Biochemist: The target is the medium/long-chain acyl-CoA thioesterase YigI.

Target sequence: MPDHIHPDTIARMTAAFARQGIMQTLGVTIAEVTAGRVTLTLPFRTDLTQHHGFLHAGVVTTVMDSAAGFAAFTLMDDAAEVLTAEFKASFLNPARGDHFRMVGEVVKSGRTLSFAEARAYAVTGDGEVLIATLTATMMAVRNPALRQGA

Starting binder: SDKRARRLIQAARYLVENPNSARFSEKVVGRLIKELESALSKTKNKEIKKALKDLIVQFKDMKEAVRAAQ

Modelled complex:
Amino acid sequence: MPDHIHPDTIARMTAAFARQGIMQTLGVTIAEVTAGRVTLTLPFRTDLTQHHGFLHAGVVTTVMDSAAGFAAFTLMDDAAEVLTAEFKASFLNPARGDHFRMVGEVVKSGRTLSFAEARAYAVTGDGEVLIATLTATMMAVRNPALRQGA
Amino acid sequence: SDKRARRLIQAARYLVENPNSARFSEKVVGRLIKELESALSKTKNKEIKKALKDLIVQFKDMKEAVRAAQ
């Protein structure tokens, strides 16, 4: 299996991430990037909570989707952009913590379809608690117009 | 190739010109610097060399700013 990460993969991924306005709105940081694996973090914020004071499930899902998608992106050729075709998220524990880590990983990559997963953790001084999982199908799209706007 | 280098420059300039568009760990900024340095070592084009050198300085400043904010 070729381990082909293009020489400009980090720059391409970070620029694509930066163009996602919702990542800026949520205050998401790219913490780590390796081939097929992306870690995103965001702080707890009261303006991102649901009515019981936990981080909203929609926020958790949004960041897991991005982590999974960019994990797949790191294994795609330099002509491709990533789109999510589908995902399923499962919420396991309340999203209560000082900050949150979402780890996206590729399970199986292909030229057109990649199968990815993500896990979300609530982090405190004492450790991490798994709060949600996601499975997703990512699609590589090779359209020059999407390269500028996507 | 010079085509890849120009695409790298375009991506890196976007990040520098839009400093509030995304947040990165010091480790990730370090990876960006390594990509720029690798491209610099491979090109003989003077225009591309200058652009890459300018960007490397800017990303090293960014890396220090990220480290100082910790």

Structural biologist: All structures and binding effects here are predictions from modelled interfaces, not measurements.

Biochemist: What does Ser21→Ile do in the binder's loop?

Structural biologist: Computed binding goes down from the start. Serine rests against target Ala18, and isoleucine keeps that contact while also reaching target Gln24. The contacts don't explain the decline. The starting design remains the running best.

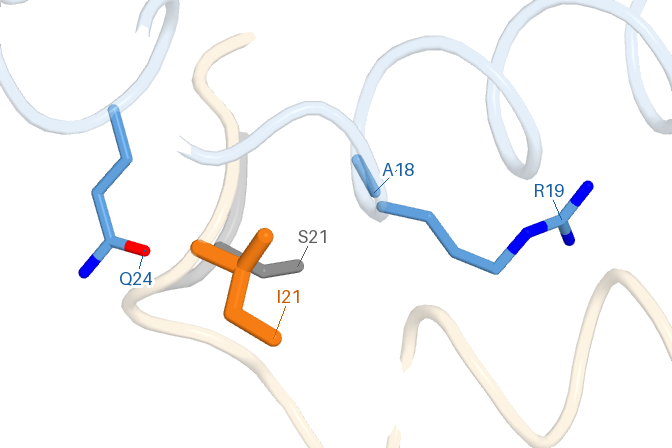
Ser21→Ile near target Ala18, Arg19 and Gln24, with the old side chain gray, the new one orange and target residues blue. The close-ups each come from a single predicted structure, whose polar contacts are dashed; only those that persist from model to model count as bonds in the text.

Biochemist: And Arg23→Gly, in the same loop?

Structural biologist: Predicted affinity is far lower. Arginine lies against target Gly27 and Thr29, and its backbone hydrogen-bonds to that of Ile30 in a target strand. Glycine may leave the loop too flexible, but this mutant cannot be placed reliably on the target, so its contacts are unknown.

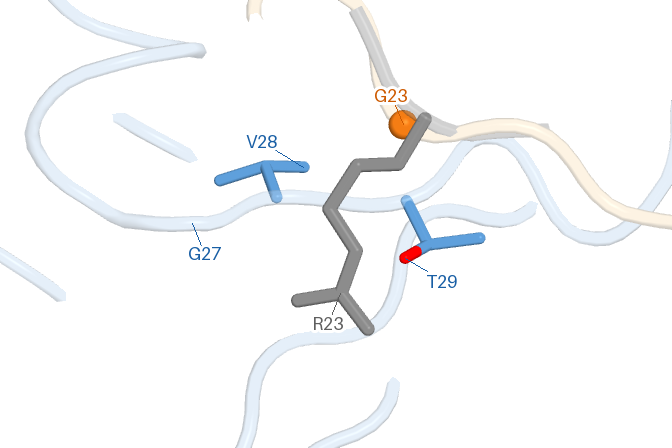
Arg23→Gly, overlaid on the earlier design's pose, near target Gly27, Val28 and Thr29.

Biochemist: How about Leu32→Tyr in the binder's second helix?

Structural biologist: The mutant is predicted to bind worse. Leucine sits against target Ile10 and Ala11, whereas tyrosine meets target Thr14 instead. Binder Leu8 and Leu15 also lose contact with target Asp8 and Ala15, respectively, suggesting that the larger ring disturbs the neighboring fit.

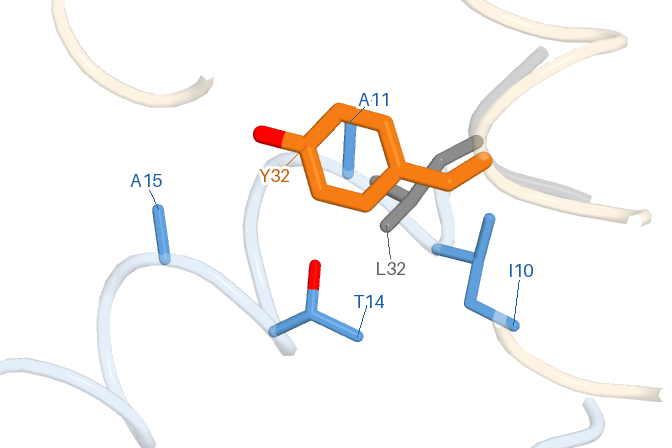
Leu32→Tyr beside target Ile10, Ala11, Thr14 and Ala15.

Biochemist: What happens with Ala11→Asn in the binder's first helix?

Structural biologist: Computed binding goes up sharply, making this the running best. The binder's alanine touches only target Ala11, while asparagine also reaches target Ala15. Binder Arg4 and Arg7 both gain salt bridges to target Asp8, and Arg4 meets target Pro7. The longer side chain may fill spare room and seat the helix better.

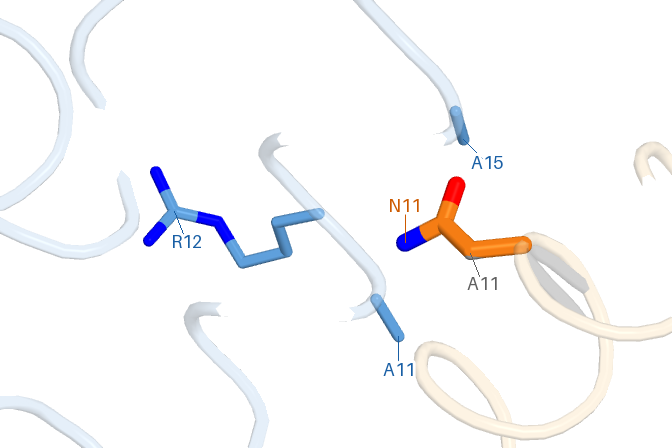
Binder Ala11→Asn facing target Ala11, Arg12 and Ala15.

Biochemist: With Asn11 carried forward, what does Lys34→Glu do?

Structural biologist: Predicted affinity is about the same. Neither residue makes a lasting target contact from this spot on the second helix, which probably explains why reversing the charge matters so little. The running best keeps lysine.

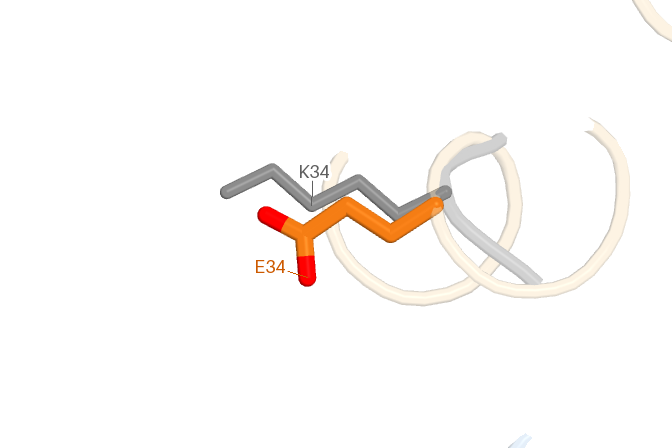
Lys34→Glu, with no target residue near enough to draw.

Biochemist: And its neighbor, Glu35→Asp?

Structural biologist: That mutant is predicted to bind worse. Glutamate contacts target Pro7, Asp8 and Ile10 and hydrogen-bonds to the backbone of Thr9, Ile10 and Ala11. These begin a target helix, where exposed amide groups suit a carboxylate. Aspartate, one carbon shorter, only grazes Pro7 and Ile10, so the charge apparently needs enough reach.

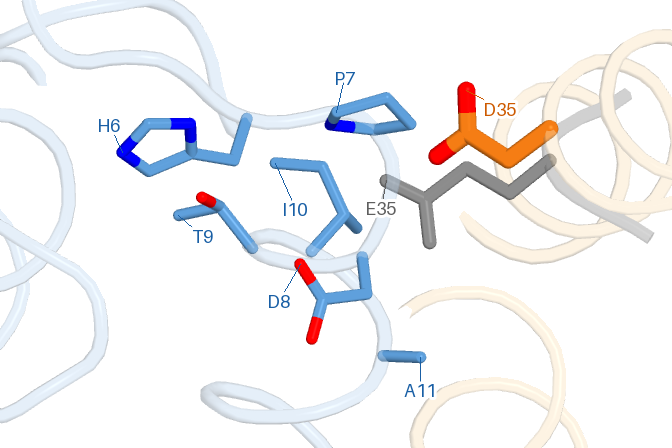
Glu35→Asp beside the target stretch from His6 to Ala11.

Biochemist: What about Leu8→Val/Ser21→Pro together?

Structural biologist: Computed binding goes down steeply. In the first helix, valine retains leucine's contact with target Asp8. In the loop, proline loses serine's contact with target Ala18, and binder Arg4 and Glu35 both leave target Pro7. Proline may constrain the loop awkwardly, but neither replacement is tested alone.

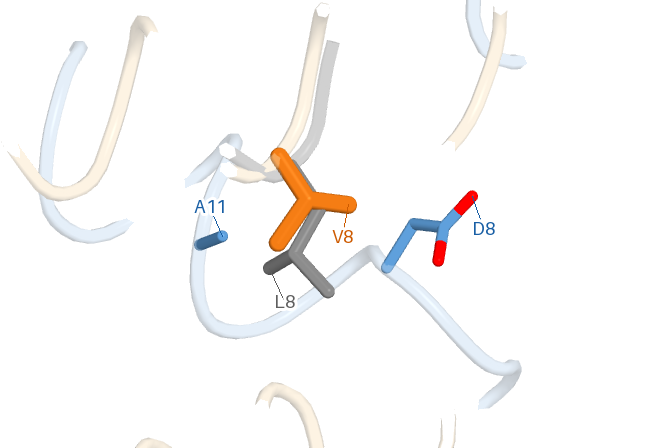
Leu8→Val near target Asp8 and Ala11.

Biochemist: How does Arg4→Lys fare in the first helix?

Structural biologist: Predicted affinity is lower. Arginine touches target Pro7 and forms salt bridges with target Asp8 and Asp78, while lysine merely brushes Asp8. Both are positive, but arginine's broad guanidinium group seems better able to span these two acidic loop residues.

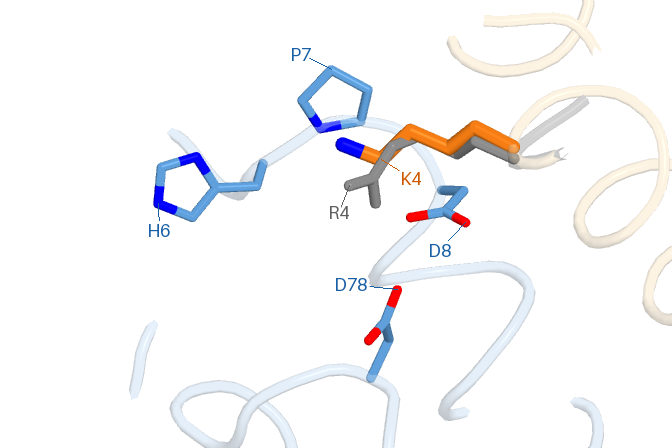
Arg4→Lys among target His6, Pro7, Asp8 and Asp78.

Biochemist: What does Arg23→Gly do with Asn11 present?

Structural biologist: Against the running best, computed binding goes down. Glycine preserves the backbone hydrogen bond to target Ile30 but gives up the packing against target Gly27 and Thr29. Binder Arg4 also loses its salt bridge to target Asp8. Backbone pairing appears to be only part of this position's contribution.

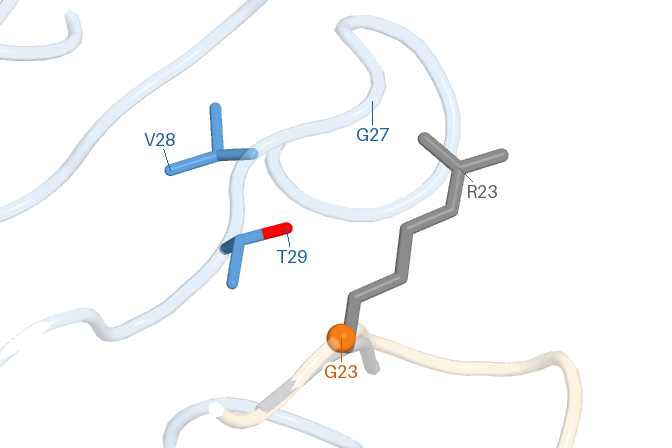
Arg23→Gly alongside target Gly27, Val28 and Thr29.

Biochemist: And Glu35→Met?

Structural biologist: It is predicted to bind far worse. Methionine contacts target Pro7, Asp8 and Ile10 as glutamate does, but the hydrogen bonds to the start of the target helix disappear. Taken with the aspartate mutant, this suggests that the site needs both length and a good hydrogen-bond acceptor.

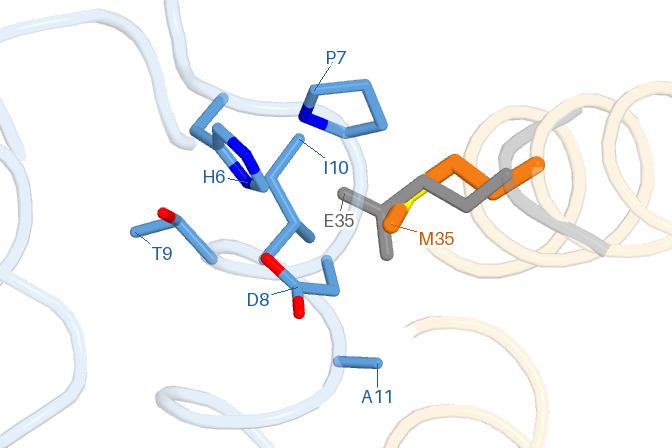
Glu35→Met next to target residues His6 through Ala11.

Biochemist: Back in the loop, what about Ser21→Phe?

Structural biologist: Predicted affinity is lower. The ring meets target Gln24 in place of Ala18, and binder Ala22 loses contact with target Phe17. Since isoleucine also fares worse here, the position may prefer a small polar residue to a bulky hydrophobic one.

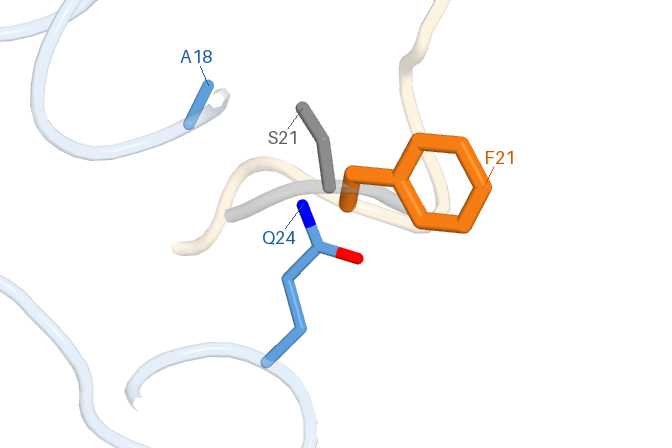
Ser21→Phe near target Ala18 and Gln24.

Biochemist: What comes of Arg31→Leu in the second helix?

Structural biologist: Computed binding goes up, and this becomes the running best. Leucine keeps arginine's contact with target Ile10 while giving up a hydrogen bond to the backbone of target Val33. Binder Glu35 gains one to the backbone of target Asp8, though it leaves Pro7. A compact hydrophobic side chain plausibly suits Ile10 better than a long charged one.

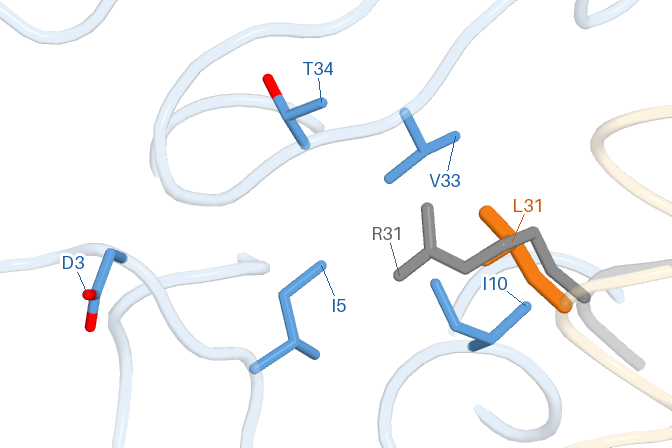
Arg31→Leu with target Asp3, Ile5, Ile10, Val33 and Thr34.

Biochemist: Keeping Asn11 and Leu31, how does Phe24→Ile/Leu32→Phe do?

Structural biologist: The pair is predicted to bind worse. In the binder's loop, Phe24 spans target Thr14 and Ile30, but isoleucine reaches only Ile30. Binder Phe32 keeps leucine's contacts with target Ile10 and Ala11 and adds Thr14, while binder Arg7 loses its salt bridge to target Asp8. Relocating the aromatic bulk may upset the fit, though the two effects can't be separated.

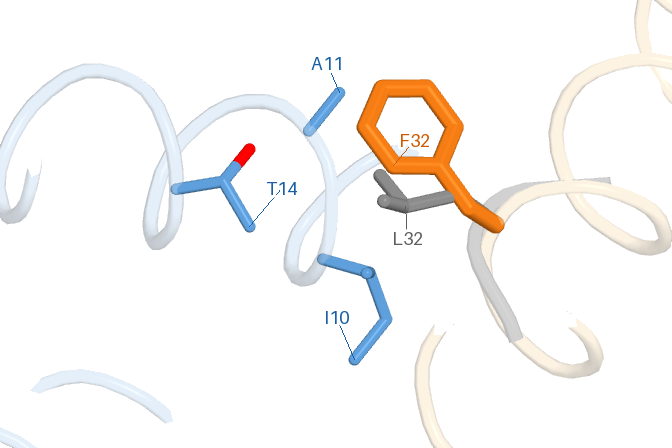
Leu32→Phe beside target Ile10, Ala11 and Thr14.

Biochemist: And Lys27→Gly, early in the second helix?

Structural biologist: Computed binding is essentially unchanged. Lysine forms a salt bridge with target Glu32, whereas glycine has no consistent partner. The bridge seems to add little, perhaps because water competes for both charges. Lysine stays in the running best.

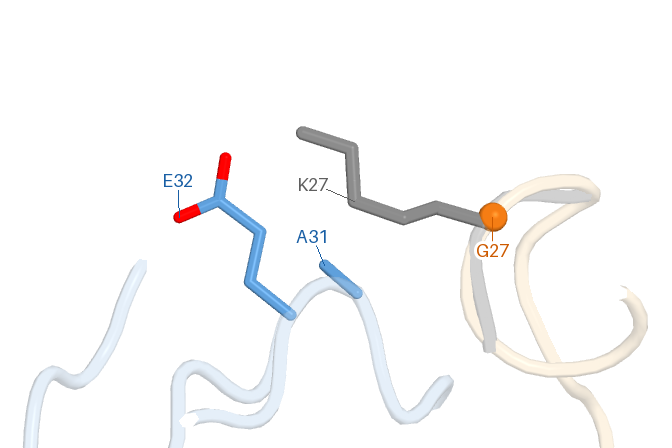
Lys27→Gly near target Ala31 and Glu32.

Biochemist: What does Tyr14→Glu do in the first helix?

Structural biologist: Predicted affinity is lower. Tyrosine lies against target Ala18 and Arg19. Glutamate still touches Arg19 and adds a salt bridge to it, but loses Ala18, as does binder Ser21. The bridge from binder Arg7 to target Asp8 goes too. The new charge pair apparently cannot replace the ring's broad packing.

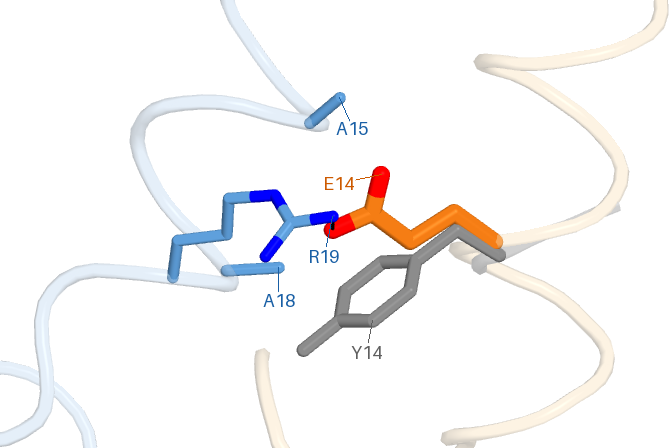
Tyr14→Glu facing target Ala15, Ala18 and Arg19.

Biochemist: How about Asn20→Lys/Lys34→Glu?

Structural biologist: This mutant is predicted to bind better, so both replacements join the running best. In the loop, Asn20 has a backbone hydrogen bond to target Gln24, which lysine only skims. However, binder Ser21 gains hydrogen bonds to Gln24 and the backbone of target Ala18, and binder Arg23 reaches target Val28, while binder Ala22 leaves target Phe17 and Ala18. Position 34 still has no stable contact. Its earlier neutral result points toward a loop rearrangement driven by Lys20, but that replacement is not tested alone.

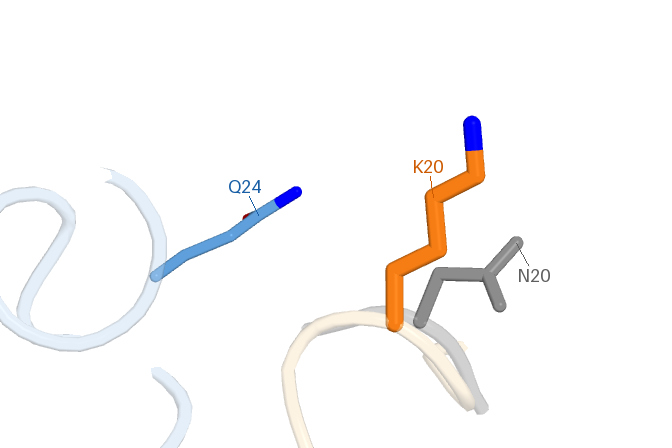
Asn20→Lys beside target Gln24.

Biochemist: And Leu8→Lys/Tyr14→Gln, both in the first helix?

Structural biologist: Computed binding goes down by a large margin. Lysine trades leucine's packing against target Asp8 for a hydrogen bond to the backbone of target Pro7. Glutamine contacts and hydrogen-bonds to target Ala15 and Arg19 but lacks tyrosine's contact with Ala18, and binder Ser21 loses its hydrogen bond to that alanine. The added polar bonds may not repay the lost hydrophobic packing, although neither replacement can be blamed individually.

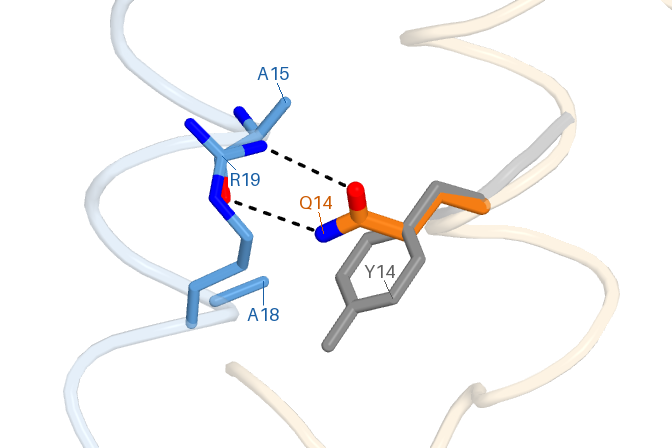
Tyr14→Gln near target Ala15, Ala18 and Arg19.

Biochemist: Which design comes out best overall?

Structural biologist: The one carrying Ala11→Asn/Asn20→Lys/Arg31→Leu/Lys34→Glu. Its predicted affinity is far higher than the starting design's, and its interface is modelled with confidence.

Final binder: SDKRARRLIQNARYLVENPKSARFSEKVVGLLIEELESALSKTKNKEIKKALKDLIVQFKDMKEAVRAAQ

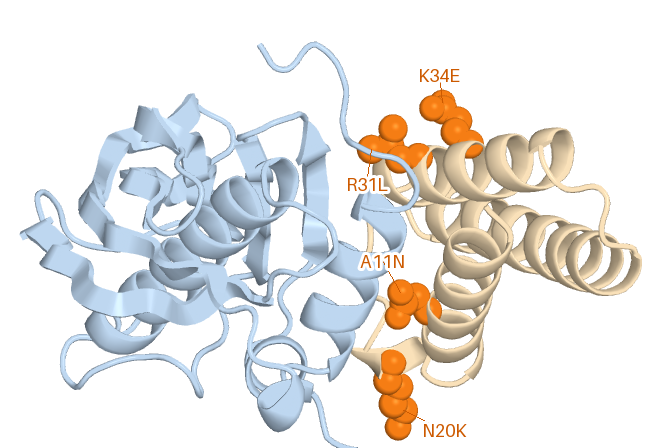
The final complex, with the target pale blue, the binder pale orange and side chains that differ from the start as orange spheres.

Biochemist: So what does this target want from a binder?

Structural biologist: Along the binder's first helix, the predictions favor arginines at 4 and 7 facing target Asp8 and Asp78, asparagine at 11 reaching target Ala15, and tyrosine at 14 covering target Ala18 and Arg19. On the second helix, they favor leucines at 31 and 32 against target Ile10, with glutamate at 35 capping the target helix.

In the binder's loop, they favor a small polar serine at 21 and arginine at 23, whose backbone pairs with target Ile30. The best design also keeps Leu8 and Phe24 and carries Lys20, though the evidence for these comes from paired replacements. Binder positions 27 and 34 appear tolerant.

The predictions argue against shortening Glu35 or removing its carboxylate, lysine at 4, glycine at 23, extra bulk at 21 or 32, and exchanging the ring at 14 for a smaller polar group. An added salt bridge or hydrogen bond does not guarantee higher predicted affinity when existing packing is lost.